The target is an Arm DNA-binding domain-containing protein from Rikenellaceae, and the sequence here may cover just one domain of it. Its binding site is a mostly helical surface with a short strand alongside.

Target sequence: INAVFRKDRLNNQNAAPVHLRLTQNRKLKHISTGVTLNINEWDFENQRVKGQTPELQALQLRIDTKINDRRRKIKRSEALAVNIGNKNCG

The starting binder, a 123-residue nanobody: EVQLVESGGGLVQPGGSLTLSCAASGFTISNKLVAWYRQAPGKKRELVAGIDGSGSTTYMDSVKGRFTISRDNAKNSVYLQMNSLRAEDTAVYYCATENPGIRLPPDRVSLLWGQGTLVTVSS

Predicted complex (target, then binder):
Amino acid sequence: INAVFRKDRLNNQNAAPVHLRLTQNRKLKHISTGVTLNINEWDFENQRVKGQTPELQALQLRIDTKINDRRRKIKRSEALAVNIGNKNCG
Amino acid sequence: EVQLVESGGGLVQPGGSLTLSCAASGFTISNKLVAWYRQAPGKKRELVAGIDGSGSTTYMDSVKGRFTISRDNAKNSVYLQMNSLRAEDTAVYYCATENPGIRLPPDRVSLLWGQGTLVTVSS
Repeated sequence: INAVFRKDRLNNQNAAPVHLRLTQNRKLKHISTGVTLNINEWDFENQRVKGQTPELQALQLRIDTKINDRRRKIKRSEALAVNIGNKNCG
Repeated sequence: EVQLVESGGGLVQPGGSLTLSCAASGFTISNKLVAWYRQAPGKKRELVAGIDGSGSTTYMDSVKGRFTISRDNAKNSVYLQMNSLRAEDTAVYYCATENPGIRLPPDRVSLLWGQGTLVTVSS
């Protein structure tokens, strides 16, 4: 799972949304973070918000908490899949 | 009137603990991303920890395992539990959230800040 700047969705002000990109059930999925950035505010090498202002750090924080939430949900889903498999065997 | 008020700062010895509080008034904080920042003398303000409306948290590396952010929606408040304090944790601590009354273009954000609470860790 990783954050991606959607360059394919640049608007007239050179801003685009940041999405979470993950593979689920062998399918690529994008999930909105609710963060939109100017292209100059994204660090493509490190795939994070570029900049040190508290406002830019808050946008990175929104991305990070969404990643952590999604990781927790994936771990929970994997645990449920084991439980469902047991029922199917029973 | 919309504001955030920090409290709980003070002087502690290294290895000590403090609990900071961030109380919101004039708006409901329960669905909002809330973050703690700190600013040490002569340094830029830096993000310490954050909590979103779902309760998901994140921490800067230097405080992981020592600091815990939490929220109490009934008290419209967010807390930062600081344990195993070190001299480098000395700073003015601020809580912040997205300003609830301001609509900005999607590539902009405005933060609502408290006035800060001083934490001094001194041997």

Residues are numbered sequentially along each chain, not by an antibody scheme. Every structure and binding effect here comes from computation rather than measurement.

On the target, the site takes in the helix from P54 to D69, along with G34 to N38 and nearby E41. The binder's Y37, L111 and W113 gather around target P54. Its L33 and L47 cover target L61, its E98 forms a salt bridge with target R62, and its CDR2 loop lies over target T65. Each variant is built on the current lead, the best design so far, and compared with it.

## L111I

What does L111I mean for binding? Reduced binding, by prediction. The binder's L111, in CDR3, rests against target P54 and E55. With isoleucine there is no reliable model of the complex, so the new contacts are unknown. Isoleucine is just as greasy as leucine but branches closer to the backbone, which may make it an awkward fit. The starting design stays.

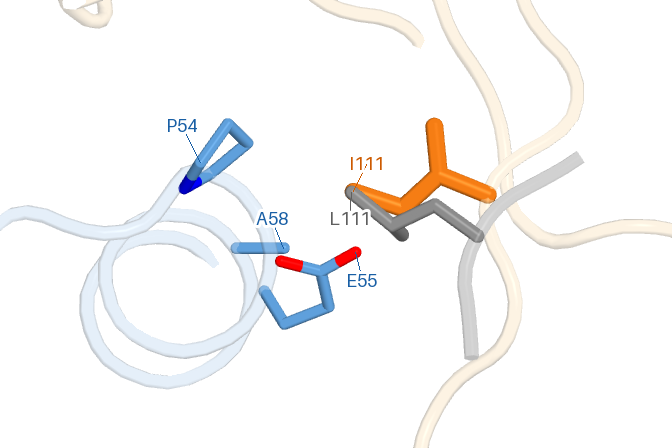
L111I beside target P54, E55 and A58, with the old side chain in gray, the new one in orange and target residues in blue. Only one of the repeated predictions is pictured each time, with dashes for its possible hydrogen bonds; the text goes by what most predictions agree on, which may be fewer bonds.

## L33Y and A35M

In which direction do L33Y and A35M push binding? Nowhere much; predicted binding stays put. In CDR1, the binder's L33 lies against target L61 and R62. Tyrosine keeps those contacts and adds hydrogen bonds to target T65 and the L61 backbone. Methionine reaches target A58 and L61, where alanine only grazed L61.

Nearby, binder T58 gains a hydrogen bond to target T65 but leaves D64, and binder S56 loses its contact with T65. The gains and losses may simply cancel. Neither swap is kept.

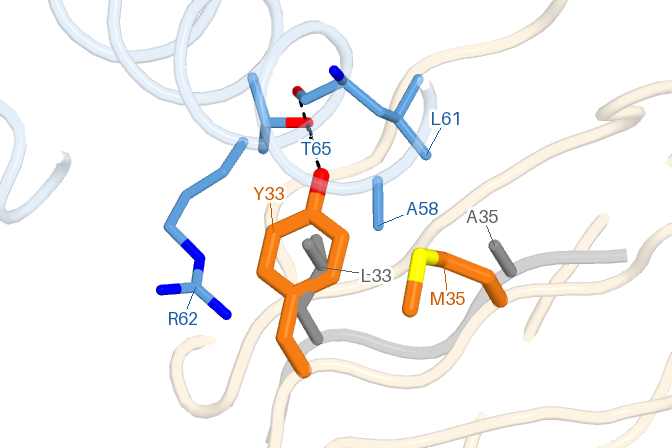
L33Y and A35M with target A58, L61, R62 and T65.

## L111R

What's L111R likely to do to binding? Likely diminish it, and by a lot. No dependable pose emerges to show what replaces leucine's contacts with target P54 and E55. Arginine might seem a good partner for that glutamate, but a long, charged side chain is probably a poor cover for the proline ring. Leucine stays.

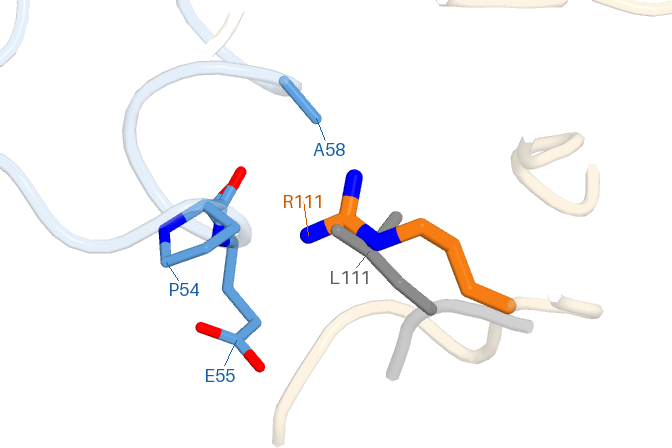
L111R with target P54, E55 and A58.

## L111F

Would L111F bind more weakly than the current lead, or more strongly? More weakly, the prediction says. Phenylalanine keeps the position hydrophobic, but the modelled complex is too uncertain to read. Its rigid ring may not fit where leucine meets target P54 and E55, and the swap is dropped.

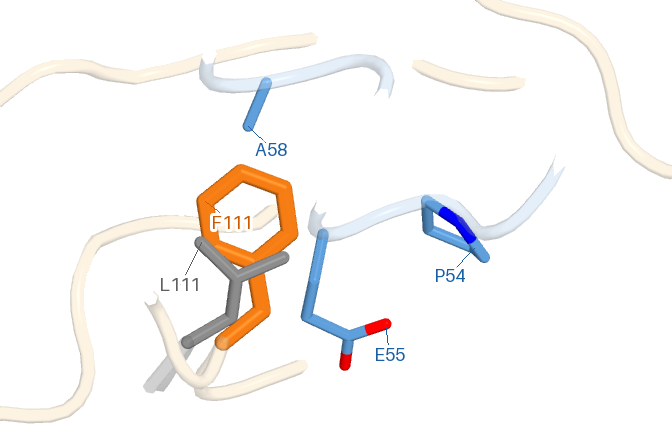
L111F near target P54, E55 and A58.

## L111N

Could L111N give the binder a tighter hold? No, a far looser hold is expected. Again the binder cannot be placed with confidence. Asparagine is close to leucine in size but polar, which suggests that the patch at target P54 and E55 needs a nonpolar partner as well as a matching shape. The starting design remains the current lead.

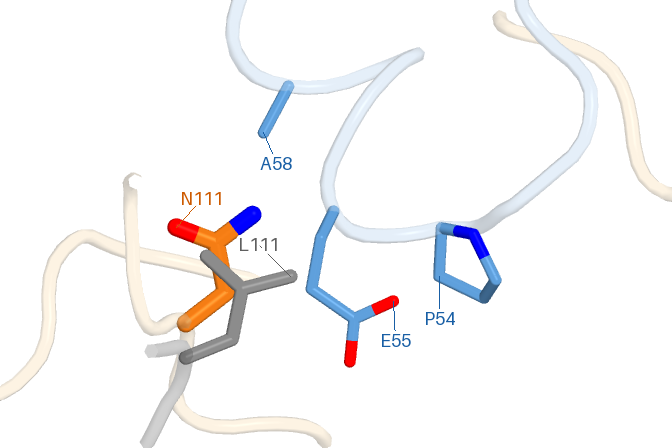
L111N alongside target P54, E55 and A58.

## D107G

What's the verdict on D107G: tighter, looser or the same? Much tighter, as computed. The binder's D107, in CDR3, leans on target L37. Glycine instead makes a backbone-to-backbone hydrogen bond with target T36, and the neighbouring binder R108 gains its own bond to the T36 backbone.

With no side chain and unusual freedom to bend, glycine plausibly lets the loop settle against the target's strand. This variant becomes the current lead.

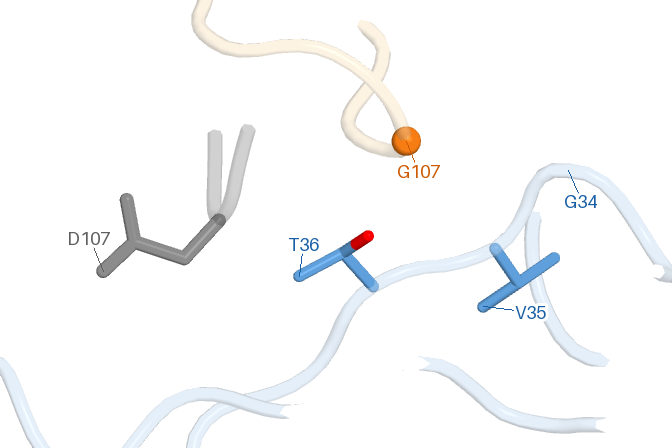
D107G with target G34, V35 and T36, the old binder laid onto the new pose.

## R108M

How does R108M affect binding? It reduces predicted binding. In the current lead, binder R108 both bonds to the target's T36 backbone and forms a salt bridge with E41. Methionine finds no lasting contact, and binder T58 also slips off target T65. Methionine has length but neither charge nor hydrogen bond donors, which likely accounts for the loss. Arginine stays.

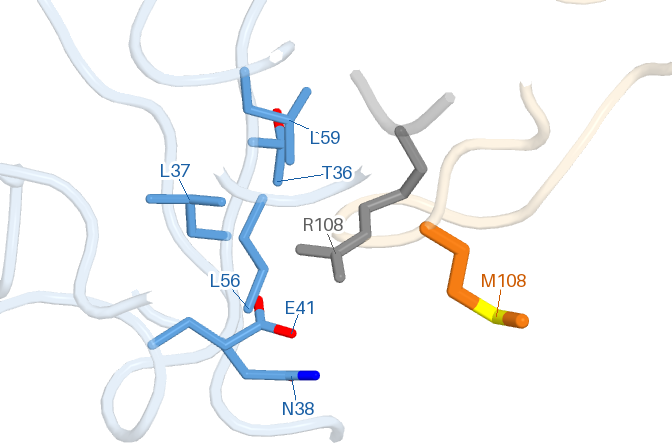
R108M with target T36, L37, N38, E41, L56 and L59.

## D52N and L111R

Which way do D52N and L111R together move binding? Downward, in the model. The binder's D52, in CDR2, touches target T65 and hydrogen bonds to it. Asparagine still touches T65 but bonds to target D69, as binder S54 now does too. Binder R111 keeps target E55 but gives up P54, and binder V109 loses its contact with E55.

Given its earlier result, L111R is a reasonable suspect, but this pair cannot separate the two effects. Neither swap carries forward.

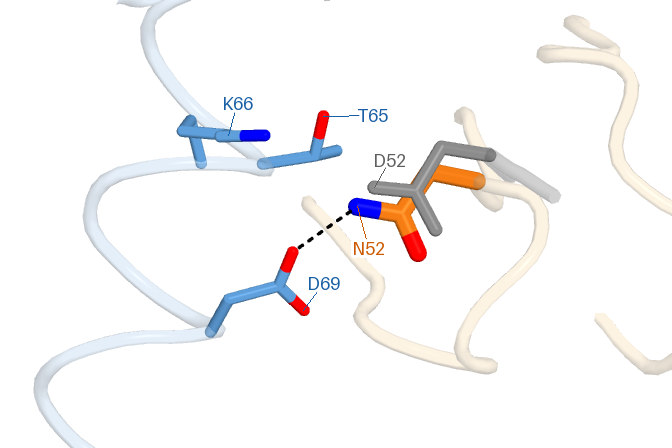
D52N with target T65, K66 and D69.

## D52Y

What is D52Y expected to do to binding? Weaken it. Tyrosine sits against target T65 without aspartate's hydrogen bond. The binder's L47 gains a backbone bond to target Q57, but its L33, T57 and T58 lose contacts with target R62, N68 and T65, respectively. The bulky ring may nudge the surrounding residues off the helix, so D52 is retained.

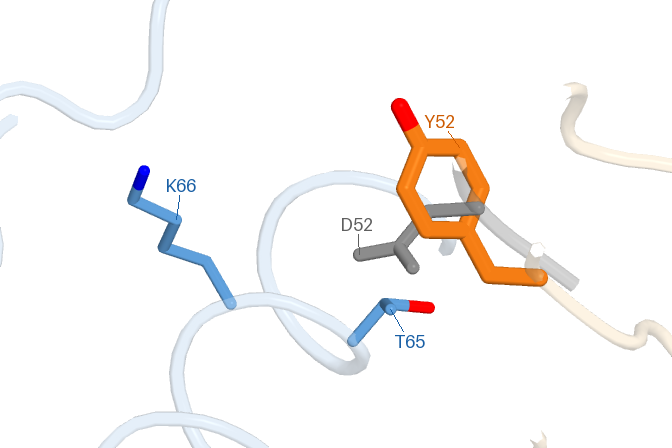
D52Y with target T65 and K66.

## G107L

Would G107L bind more weakly than the current lead, or more strongly? More weakly, by prediction. Glycine's backbone bond to target T36 disappears, and leucine only brushes target A15, T36 and E41. Farther away, binder S56 loses its bond to target R72, and binder T58 leaves target D64 and T65. With both aspartate and leucine trailing glycine, a side chain here seems to get in the way. Glycine stays.

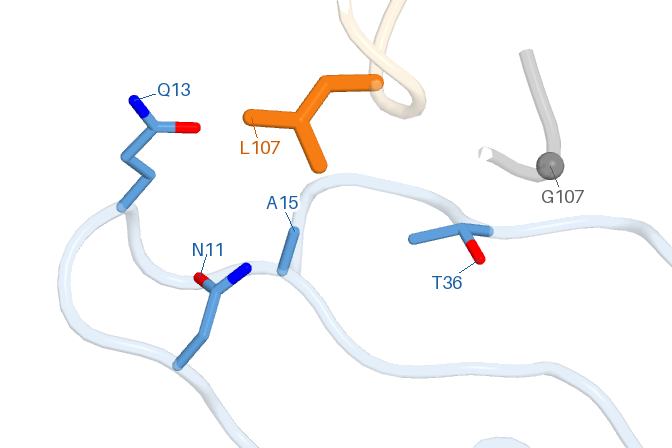
G107L with target N11, Q13, A15 and T36, the old binder overlaid on the new pose.

## G50V and P106N

Could G50V and P106N tighten the binder's hold? No, the modelled hold is far looser. In CDR2, valine only skims target L61 and T65, as glycine did. In CDR3, proline's light touch on target T36 gives way to no stable contact.

The whole binder also shifts. Its A35, T58 and L104 pick up target L61, N68 and E55, respectively, but its L33 leaves target R62, and its Y37 loses both packing and a hydrogen bond at target P54. Glycine and proline each shape the backbone, so either swap could be responsible. Both are discarded.

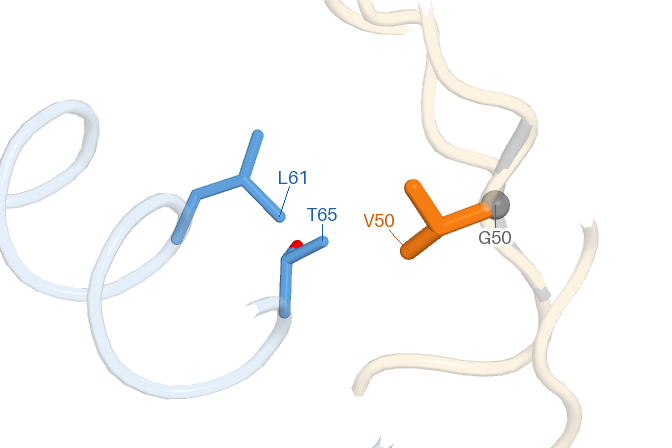
G50V with target L61 and T65, the old binder laid onto the new pose.

## R108W

Is binding with R108W tighter, looser or the same? Much looser, as predicted. Arginine's links to target T36 and E41 vanish, tryptophan makes no consistent contact in return, and binder S56 loses its bond to target R72. Like methionine, tryptophan cannot pair with the glutamate's charge, and its bulk may be a further burden on the loop. The current lead is unchanged.

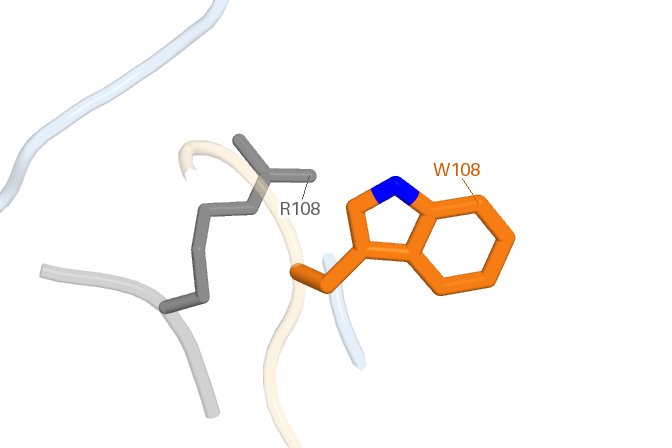
R108W, the old binder laid onto the new pose, with no target residue near enough to draw.

## D52H

What is the consequence of D52H for binding? A predicted reduction. Histidine stays against target T65 but drops the hydrogen bond. Binder L47, S54 and V109 gain contacts with target Q57, D69 and R62, while binder S56, T57 and T58 lose theirs with target T65, N68 and D64. As with tyrosine, a ring here seems to disturb how CDR2 lies along the helix. Aspartate stays.

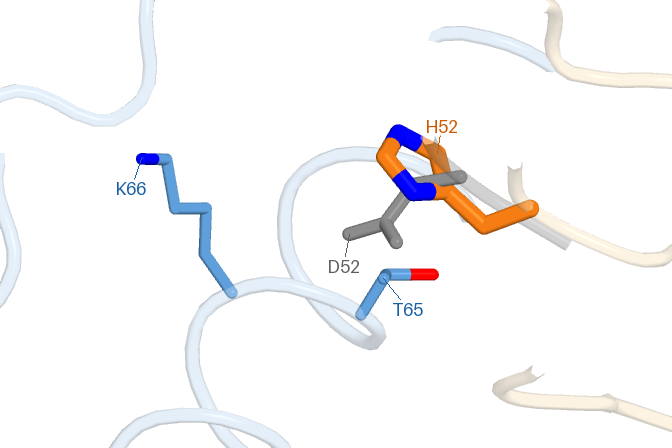
D52H with target T65 and K66.

## S54D and V109I

In which direction do S54D and V109I push binding? Upward, by computation. In CDR3, binder V109 touches target E55 and L59, whereas the larger isoleucine meets A58 and L59, a more hydrophobic pair. In CDR2, binder S54 hardly reaches target D69, and aspartate puts a like charge beside it, normally a drawback. Meanwhile, binder D52 gains a salt bridge with target R62, and binder S56 loses its bond to target R72.

Better packing and the new salt bridge may outweigh the repulsion, though neither swap can be credited alone. Both enter the current lead.

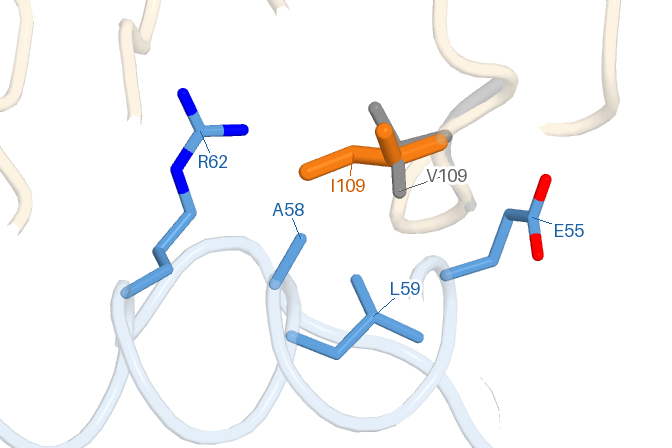
V109I with target E55, A58, L59 and R62.

## T58D

What's T58D likely to do to binding? Enhance it, according to the prediction. The binder's T58, in CDR2, nestles against target L61, D64 and T65. Aspartate keeps only the D64 contact and adds a hydrogen bond to target N68. That bond may help, but the swap also brings two negative charges together, so the contacts don't fully explain the gain. T58D joins the current lead.

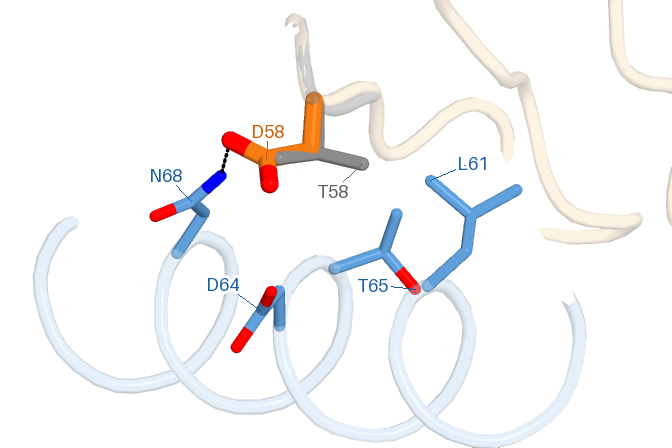
T58D with target L61, D64, T65 and N68.

## I109E

Would I109E bind more weakly than the current lead, or more strongly? Far more weakly, the model suggests. The binder's I109 tucks against target A58 and L59, and the glutamate variant yields no trustworthy pose. Pressing a charge onto that nonpolar patch, close to the target's acidic E55, would probably be costly. Isoleucine stays.

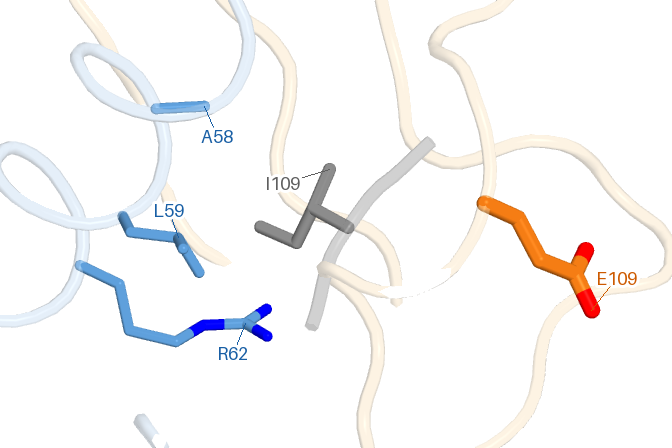
I109E with target A58, L59 and R62, the variant laid onto the earlier design's pose.

## What this target wants

The best design overall carries S54D, T58D, D107G and V109I. It is predicted to bind far better than the start, and its interface is modelled with confidence.

Its sequence: EVQLVESGGGLVQPGGSLTLSCAASGFTISNKLVAWYRQAPGKKRELVAGIDGDGSTDYMDSVKGRFTISRDNAKNSVYLQMNSLRAEDTAVYYCATENPGIRLPPGRISLLWGQGTLVTVSS

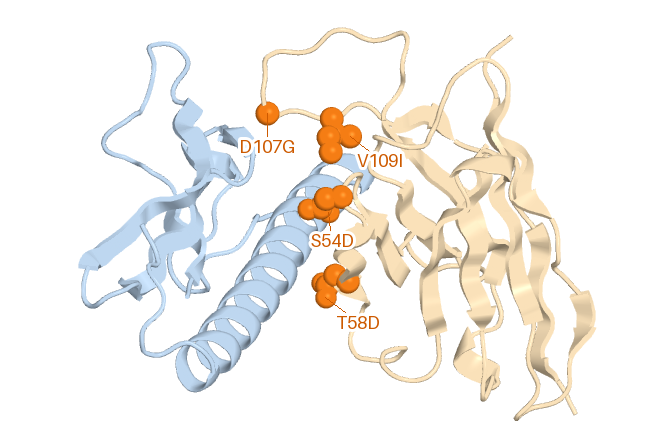
The whole final complex, with the target in pale blue, the binder in pale orange and the side chains that differ from the start as orange spheres.

At the target's strand, the predictions favor a close backbone approach. Glycine at binder position 107 bonds to target T36 and gives the only large gain from a single swap. Beside it, arginine at 108 links target T36 and E41, a job neither methionine nor tryptophan takes over.

At the start of the helix, they favor well-fitted aliphatic side chains: leucine at binder 111 against target P54 and E55, and isoleucine at 109, tested only alongside S54D, against target A58 and L59. The binder's Y37, W113, L33 and L47 extend this cover from target P54 to L61.

Farther along, they favor acidic and small polar residues. Binder D52 and E98 pair with target R62, while binder D58 and the T57 backbone bond to target N68. Nearby like charges are tolerated at binder 54 and 58.

On the binder, the predictions argue against rings at 52, a negative charge at 109, and changing G50 and P106 together to valine and asparagine. Position 111 is especially choosy: isoleucine and phenylalanine both fall short of leucine, and arginine or asparagine alone falls much further.